# Fitting a nanobody to a patch of methionines and lysines

A surface that mixes methionines with lysines poses two chemical problems at once. Methionine is greasy and flexible, with no fixed shape to grip, while lysine ends in a positive charge that is costly to take out of water without a partner. A site on the glycine/betaine/sarcosine/D-proline reductase family selenoprotein B from Erysipelotrichales presents this mixture to a nanobody (VHH).

Target sequence: MKVLMIFDQTQSGLGGKESADLALGGKMMPIGSCNMFEKQLKDAGGKIVGTLYCGNGTFMKDPETVSKKFAAMAKKIQPDVVICGPCFNYAEYGVMAAKTALTIHEHTDIPVFAMMSKECEKAISDYKDKVYILKMPKKGGTGLNQALANMITFTKMLVNKEDVMAFVKEHVY

Starting nanobody: QLQLVESGGGLVQAGGSMRLSCAASRNIAGFVVGWHRQAPGKQRELVAKIYETSDDYADSVKGRFTISRDNTKNTVYLQMNSLKVEDTAVYYCAAYQPFKNEEYWGQGTQVTVSS

This is the structural model for those sequences.
């Protein structure tokens, strides 16, 4: 399974921790927070083939253009799935992740979902009926390992075109 | 500035094999490198691509073609087996990096499969 990650500045490991001005970019390899789950994903038959990123401030200057550029690049890369997250409780990343997931869903045939904690209230409220948004804990919360396991399970289900209804009822907003 | 030079094309009988090479003028780490082809009167189509250890193929060539790369030689290969007349085309090597405006193309190499 070829996985493409969409990160903001908080998860990419590029620039300073507060670099909301990180320019749109990408690397054809895992970077940053991929270390949290790369081994577990590999054990499940997955591979992170690339990481695309944008600072939240850069995204907010032109959300439509940046999300379409993410979708065009995903279409060019042709991964088996795109994961927009993990956002934790970073509200601006949540909005970027949900908007990007919707744009990829609308402009490509590539399975895609976002992943964020319940504290991302605006993104969940605006997008939960339009794209899959997977549940996870906030930064420092309990249950991260199970949330990452759920992320990998959902990835497999989407790639294999399995019936997701029971999973969605339990693990998606 | 990246230059790509294809080689290895020519005439081959149906059922035969051929290996194309794409030599890059410098290190291609971080690039997506692909082979495209254009048959007479048809649009150019992606045949195969490679990035890191991941590869992908058009349905029409799966199981017959294999893309690979040698980073020590800055070269990407396309091994073509069980060739068919419909594989006749000019084959182009291309490379890009995510969100870079520049996309680099070779001049192409002719592959002709005779029955």
């Amino acid at each position: 399974m070829k996985v493409l990650m969409i990160f903001d500045q908080t998860q990419s490991g590029l620039g300073g921790k507060e670099s909301a001005d990180l320019a749109l970019g990408g690397k054809m390899m895992p970077i940053g927070s991929c270390n949290m789950f790369e081994k577990q994903l590999k054990d499940a038959g997955g591979k992170i083939v690339g990481t695309l990123y944008c600072g939240n401030g850069t995204f907010m200057k032109d959300p439509e253009t940046v999300s379409k550029k993410f979708a065009a690049m995903a279409k060019k890369i042709q991964p088996d799935v795109v994961i927009c997250g993990p956002c934790f409780n970073y509200a601006e990343y949540g909005v970027m992740a949900a908007k990007t997931a919707l744009t990829i869903h609308e402009h490509t045939d590539i399975p895609v979902f976002a992943m964020m904690s319940k504290e991302c209230e605006k993104a969940i409220s605006d997008y939960k009926d339009k794209v899959y948004i997977l549940k996870m804990p906030k930064k420092g919360g309990t249950g991260l390992n199970q949330a990452l396991a759920n992320m990998i399970t959902f990835t497999k289900m989407l790639v294999n075109k399995e019936d997701v209804m029971a999973f969605v009822k339990e693990h998606v907003y | 500035q990246l230059q790509l030079v294809e080689s290895g094309g020519g005439l081959v009988q149906a059922g035969g094999s051929m290996r194309l090479s794409c030599a890059a003028s410098r290190n291609i780490a971080g690039f997506v490198v692909g082979w495209h082809r254009q048959a007479p009167g048809k649009q150019r189509e992606l045949v195969a691509k490679i990035y890191e250890t991941s590869d992908d193929y058009a349905d029409s060539v799966k199981g017959r073609f294999t893309i690979s790369r040698d980073n020590t030689k800055n070269t990407v290969y396309l091994q073509m087996n069980s060739l068919k007349v419909e594989d006749t085309a000019v084959y182009y090597c291309a490379a890009y990096q995510p969100f870079k405006n520049e996309e680099y193309w070779g001049q192409g190499t002719q592959v002709t499969v005779s029955s």

All structures and binding outcomes here come from a model, and none has been measured. Residues are numbered sequentially along each chain, without an antibody numbering scheme.

At the start, all three binding loops reach the target. V32 in CDR1 and Y51 in CDR2 rest against target M28. Also in CDR2, K49 hydrogen-bonds to the backbone of target I77, and D56 forms a salt bridge with target K2. In CDR3, Y96 and E103 meet target K76, P98 lies against target G26, and F99 sits in a largely hydrophobic cluster. Each trial mutates the parent sequence, meaning the best design so far.

Trial 1. V32F/K49S lowers computed binding. The parent's V32 touches target M28 and its K49 reaches the backbone of target I77, but the model cannot place the variant reliably. Phenylalanine may crowd the methionine, or serine may be too short for the hydrogen bond; the pair does not separate these effects.

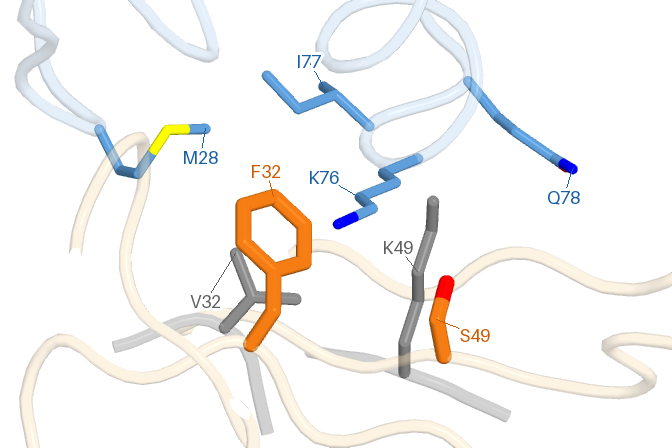
V32F/K49S, with old side chains in gray, new ones in orange, and target M28, K76, I77 and Q78 in blue. Each close-up shows one of several predicted models, with close polar atoms joined by dashes; some don't hold up in repeat predictions, and the text doesn't count them.

Trial 2. P98I, in CDR3, underperforms in silico. Proline lies against target G26, and no dependable arrangement emerges with isoleucine. The swap adds bulk and removes a ring that restrains the backbone, which may unsettle the loop in this particular sequence.

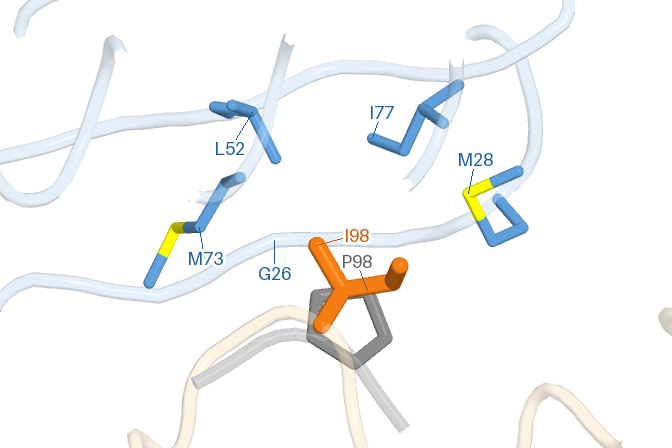
P98I beside target G26, M28 and M73.

Trial 3. D56N/Y96W is predicted to destabilize the complex. Asparagine removes the charge that pairs with target K2, while tryptophan puts a larger ring where tyrosine leans on target K76. Either could be responsible, and the new contacts are too uncertain to decide.

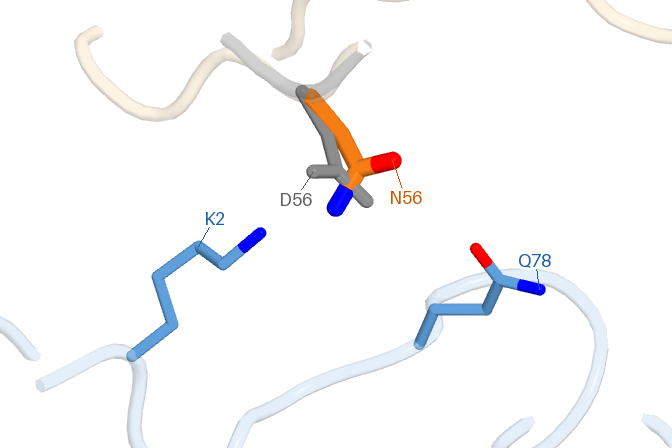
D56N near target K2 and Q78, with the variant laid onto the parent's pose.

Trial 4. With E52N/F99V, the nanobody is less likely to bind, by the model. Binder E52 only grazes target M29, whereas F99 nestles among target L24, G25, L52, K69, F70 and M73. The variant has no clear placement. Valine's inability to fill the space of an aromatic ring is the likelier cause, though neither mutation is tested alone.

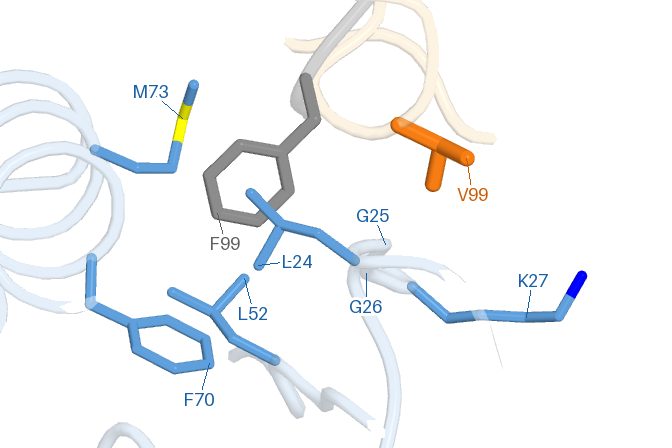
F99V overlaid on the parent's pose, among target L24, L52, F70 and M73.

Trial 5. K49Y, in CDR2, is predicted to be harmful. It trades the flexible amine that reaches the backbone of target I77 for a rigid ring, and the model finds no convincing fit. In this parent, tyrosine apparently does not make up for what lysine provides.

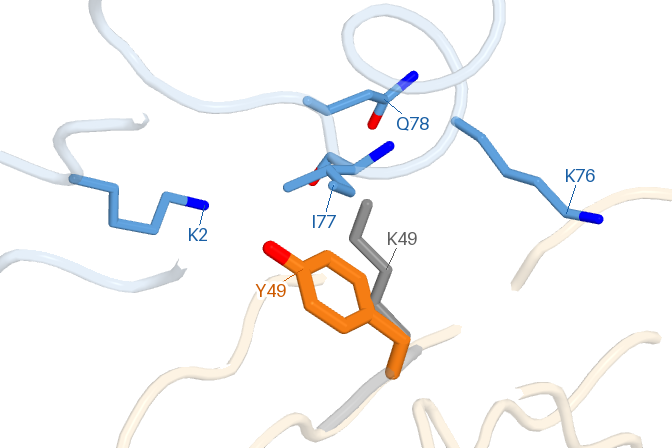
K49Y superimposed on the parent's pose, near target K76, I77 and Q78.

Trial 6. Computed binding goes down with Y96Q. The CDR3 tyrosine lies against target K76, and where glutamine would sit is unresolved. A flat ring can cover the hydrocarbon stem of a lysine, which a slimmer, polar side chain probably does less well.

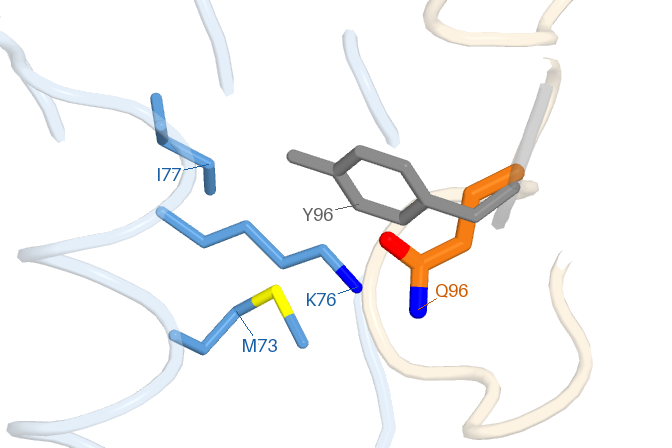
Y96Q laid onto the parent's pose, beside target M73, K76 and I77.

Trial 7. Y51N underperforms the parent sequence in silico. Binder Y51 rests on target M28, and without it the model does not settle on a complex. Aromatic rings pair well with methionine, so small, polar asparagine plausibly offers too little surface.

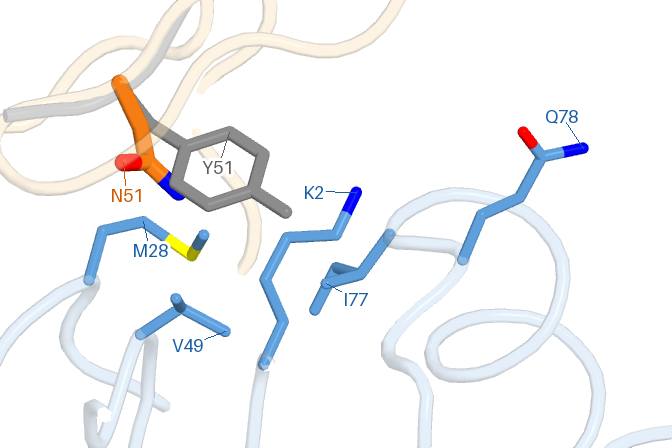
Y51N in the parent's pose, with target M28, V49 and I77.

Trial 8. The model rates K49F as less likely to bind. Phenylalanine's side chain cannot donate the hydrogen bond that lysine makes to target I77, and no trustworthy replacement contact appears. Together with trial 5, this suggests that a ring here is not enough by itself to improve the starting sequence.

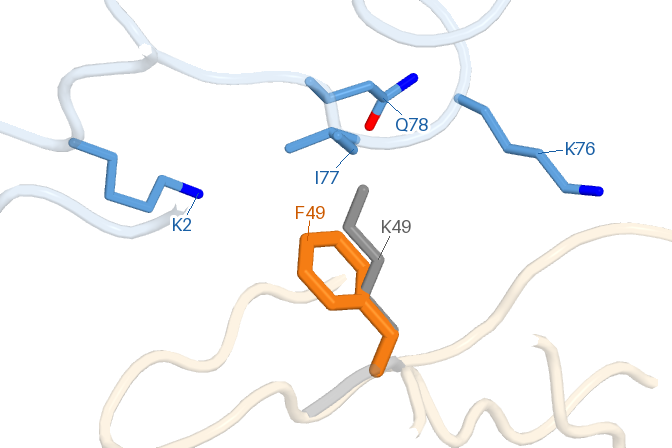
K49F overlaid on the parent's pose, near target K2, I77 and Q78.

Trial 9. T53Q, in CDR2, sends computed binding down. Threonine has no consistent contact with the target, and the variant cannot be positioned with confidence, so the contacts do not explain this result. The starting design remains the parent sequence.

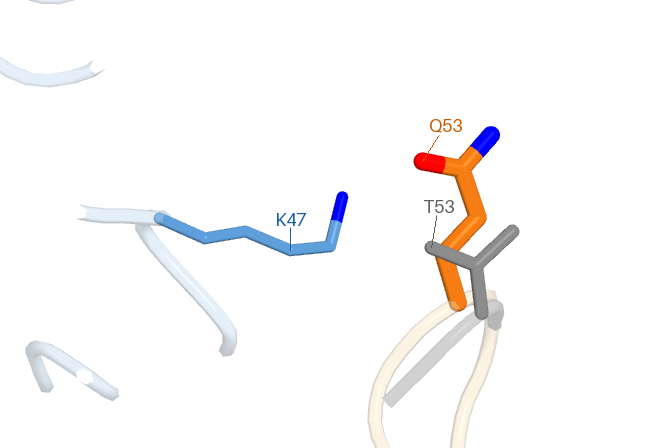
T53Q superimposed on the parent's pose, with target K47.

Trial 10. S54A, also in CDR2, sends computed binding up. Serine brushes target K47, while alanine brushes target M28, and binder Y96 gains contact with target M73. Losing a hydroxyl near a greasy patch may let the nanobody seat differently, although such light contact is thin evidence. S54A joins the parent sequence.

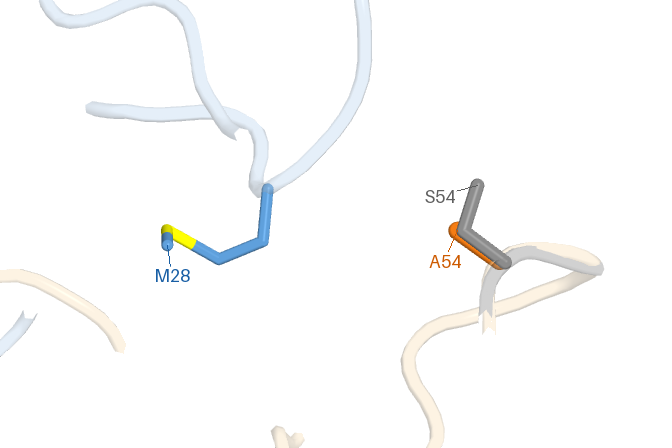
S54A near target M28, with the old binder laid onto the new pose.

Trial 11. D56E/P98I is predicted to destabilize the complex severely. In the current parent, D56 lightly touches target K2 and K47, and P98 lies against target G26 and M28. The variant yields no reliable geometry. Glutamate keeps the charge but carries it farther out, which could be a poor match, but its effect cannot be separated from that of P98I.

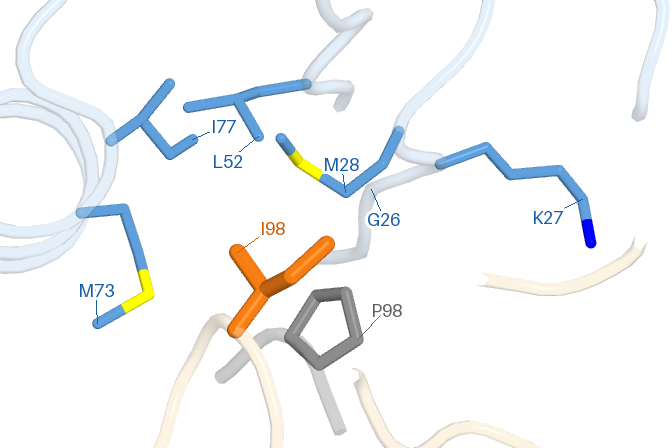
P98I with target G26, K27, M28 and M73.

Trial 12. Computed binding drops sharply with Y51M/Y96Q. The parent's Y51 now spans target K27, M28 and M29, while Y96 covers target M73 and K76. With both rings gone, the model cannot locate the nanobody confidently. Y96Q is already unfavorable alone in trial 6, so the share due to methionine is unknown.

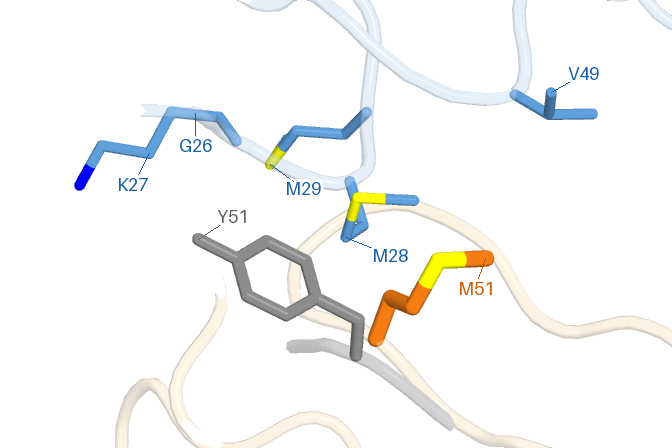
Y51M laid onto the parent's pose, beside target K27, M28 and M29.

Trial 13. Y51W/Y96D is far less likely to bind, by the model. The same tyrosine contacts are at stake, and the new ones are undetermined. Aspartate might attract target K76, but it lacks a broad face to lay against it. Tryptophan keeps a ring at position 51 but may be too large, and either change could contribute.

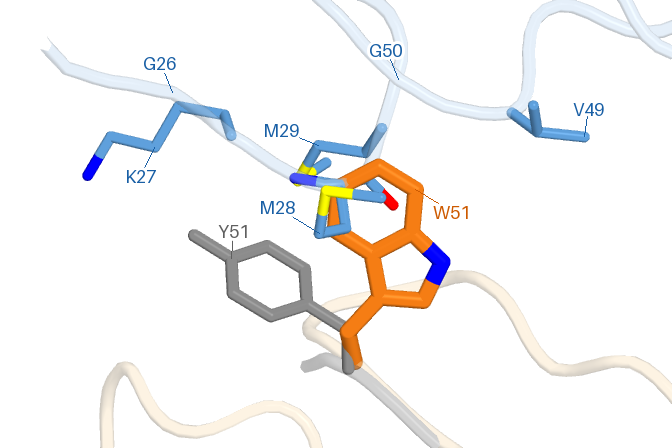
Y51W in the parent's pose, near target K27, M28, M29 and V49.

Trial 14. P98I/E103D outperforms the parent sequence in silico. Isoleucine keeps proline's contacts with target G26 and M28, and aspartate keeps the salt bridge to target K76. Meanwhile, binder E52 loses contact with target M29, and Y96 with target M73, so the contacts offer no clear reason for the gain. Since P98I fares badly in trials 2 and 11, the shorter acid may help CDR3 accommodate it, but E103D is not tested alone. Both mutations are carried forward.

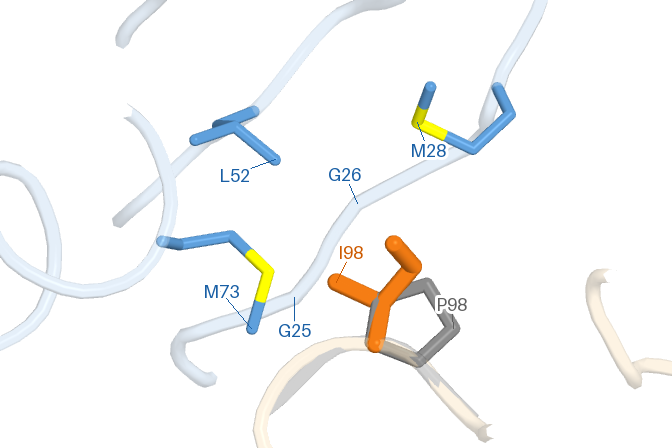
P98I among target G26, M28, L52 and M73.

Trial 15. D103N is predicted to be very harmful. Aspartate pairs with target K76, and the asparagine variant has no credible placement. Because the two side chains are nearly the same size and shape, this comparison points to the negative charge as the important feature.

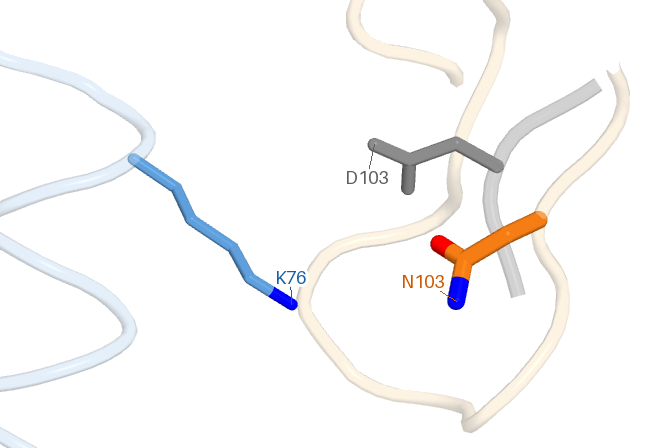
D103N beside target K76.

Trial 16. A29D/K49Y is predicted to stabilize the complex. Binder position 29, in CDR1, has no lasting target contact before or after. In this parent, K49 only skims target M28 and I77; tyrosine settles against M28, and binder D56 gains packing against target K47. Unlike in trial 5, lysine has no hydrogen bond to give up, which may make the ring a better trade. A29D could also contribute, perhaps by adding negative charge that complements a lysine-rich site. Both mutations are kept.

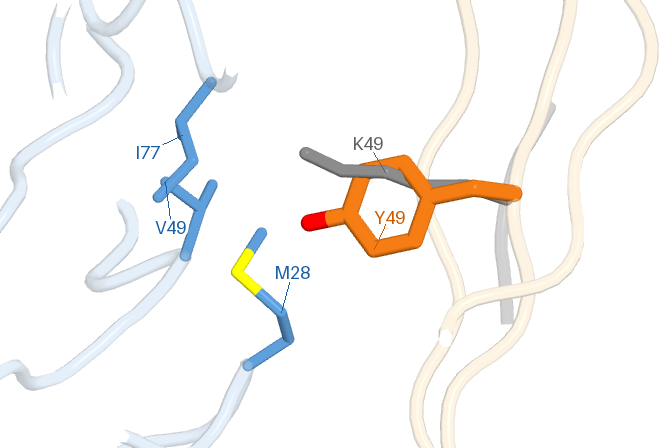
K49Y with target M28, V49 and I77.

The best design overall carries A29D/K49Y/S54A/P98I/E103D. It far outperforms the start in silico, although confidence in its predicted interface is only moderate.

Final nanobody: QLQLVESGGGLVQAGGSMRLSCAASRNIDGFVVGWHRQAPGKQRELVAYIYETADDYADSVKGRFTISRDNTKNTVYLQMNSLKVEDTAVYYCAAYQIFKNEDYWGQGTQVTVSS

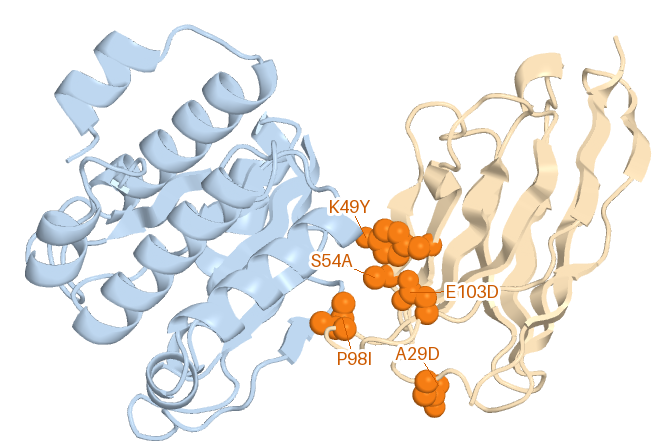
The whole final complex, with the target in pale blue, the binder in pale orange and side chains that differ from the start as orange spheres.

The predictions favor a binder that covers the target's methionines with hydrophobic and aromatic side chains. Binder V32, Y49, Y51 and I98 gather around target M28, with I98 also reaching target M73. F99 supplies a large ring for the cluster around target L52, F70 and M73, and Y96 lays another against target K76.

For the lysines, the model prefers acidic partners: binder D103 for target K76, and D56 for target K2 and K47. The evidence for charge is cleanest at position 103. Backbone hydrogen bonds link binder D55 to target K47 and Y57 to target K2, and alanine is favored over serine at binder position 54.

The changes to avoid, on these predictions, are neutralizing position 103, replacing Y51 or Y96 with smaller polar residues, and putting glutamine at position 53. Shrinking F99, enlarging V32 and altering D56 also look risky, though each appears only alongside another mutation. Y49 and I98 depend on context: each lowers computed binding when added alone to the starting sequence, yet both belong to the design the model ranks highest.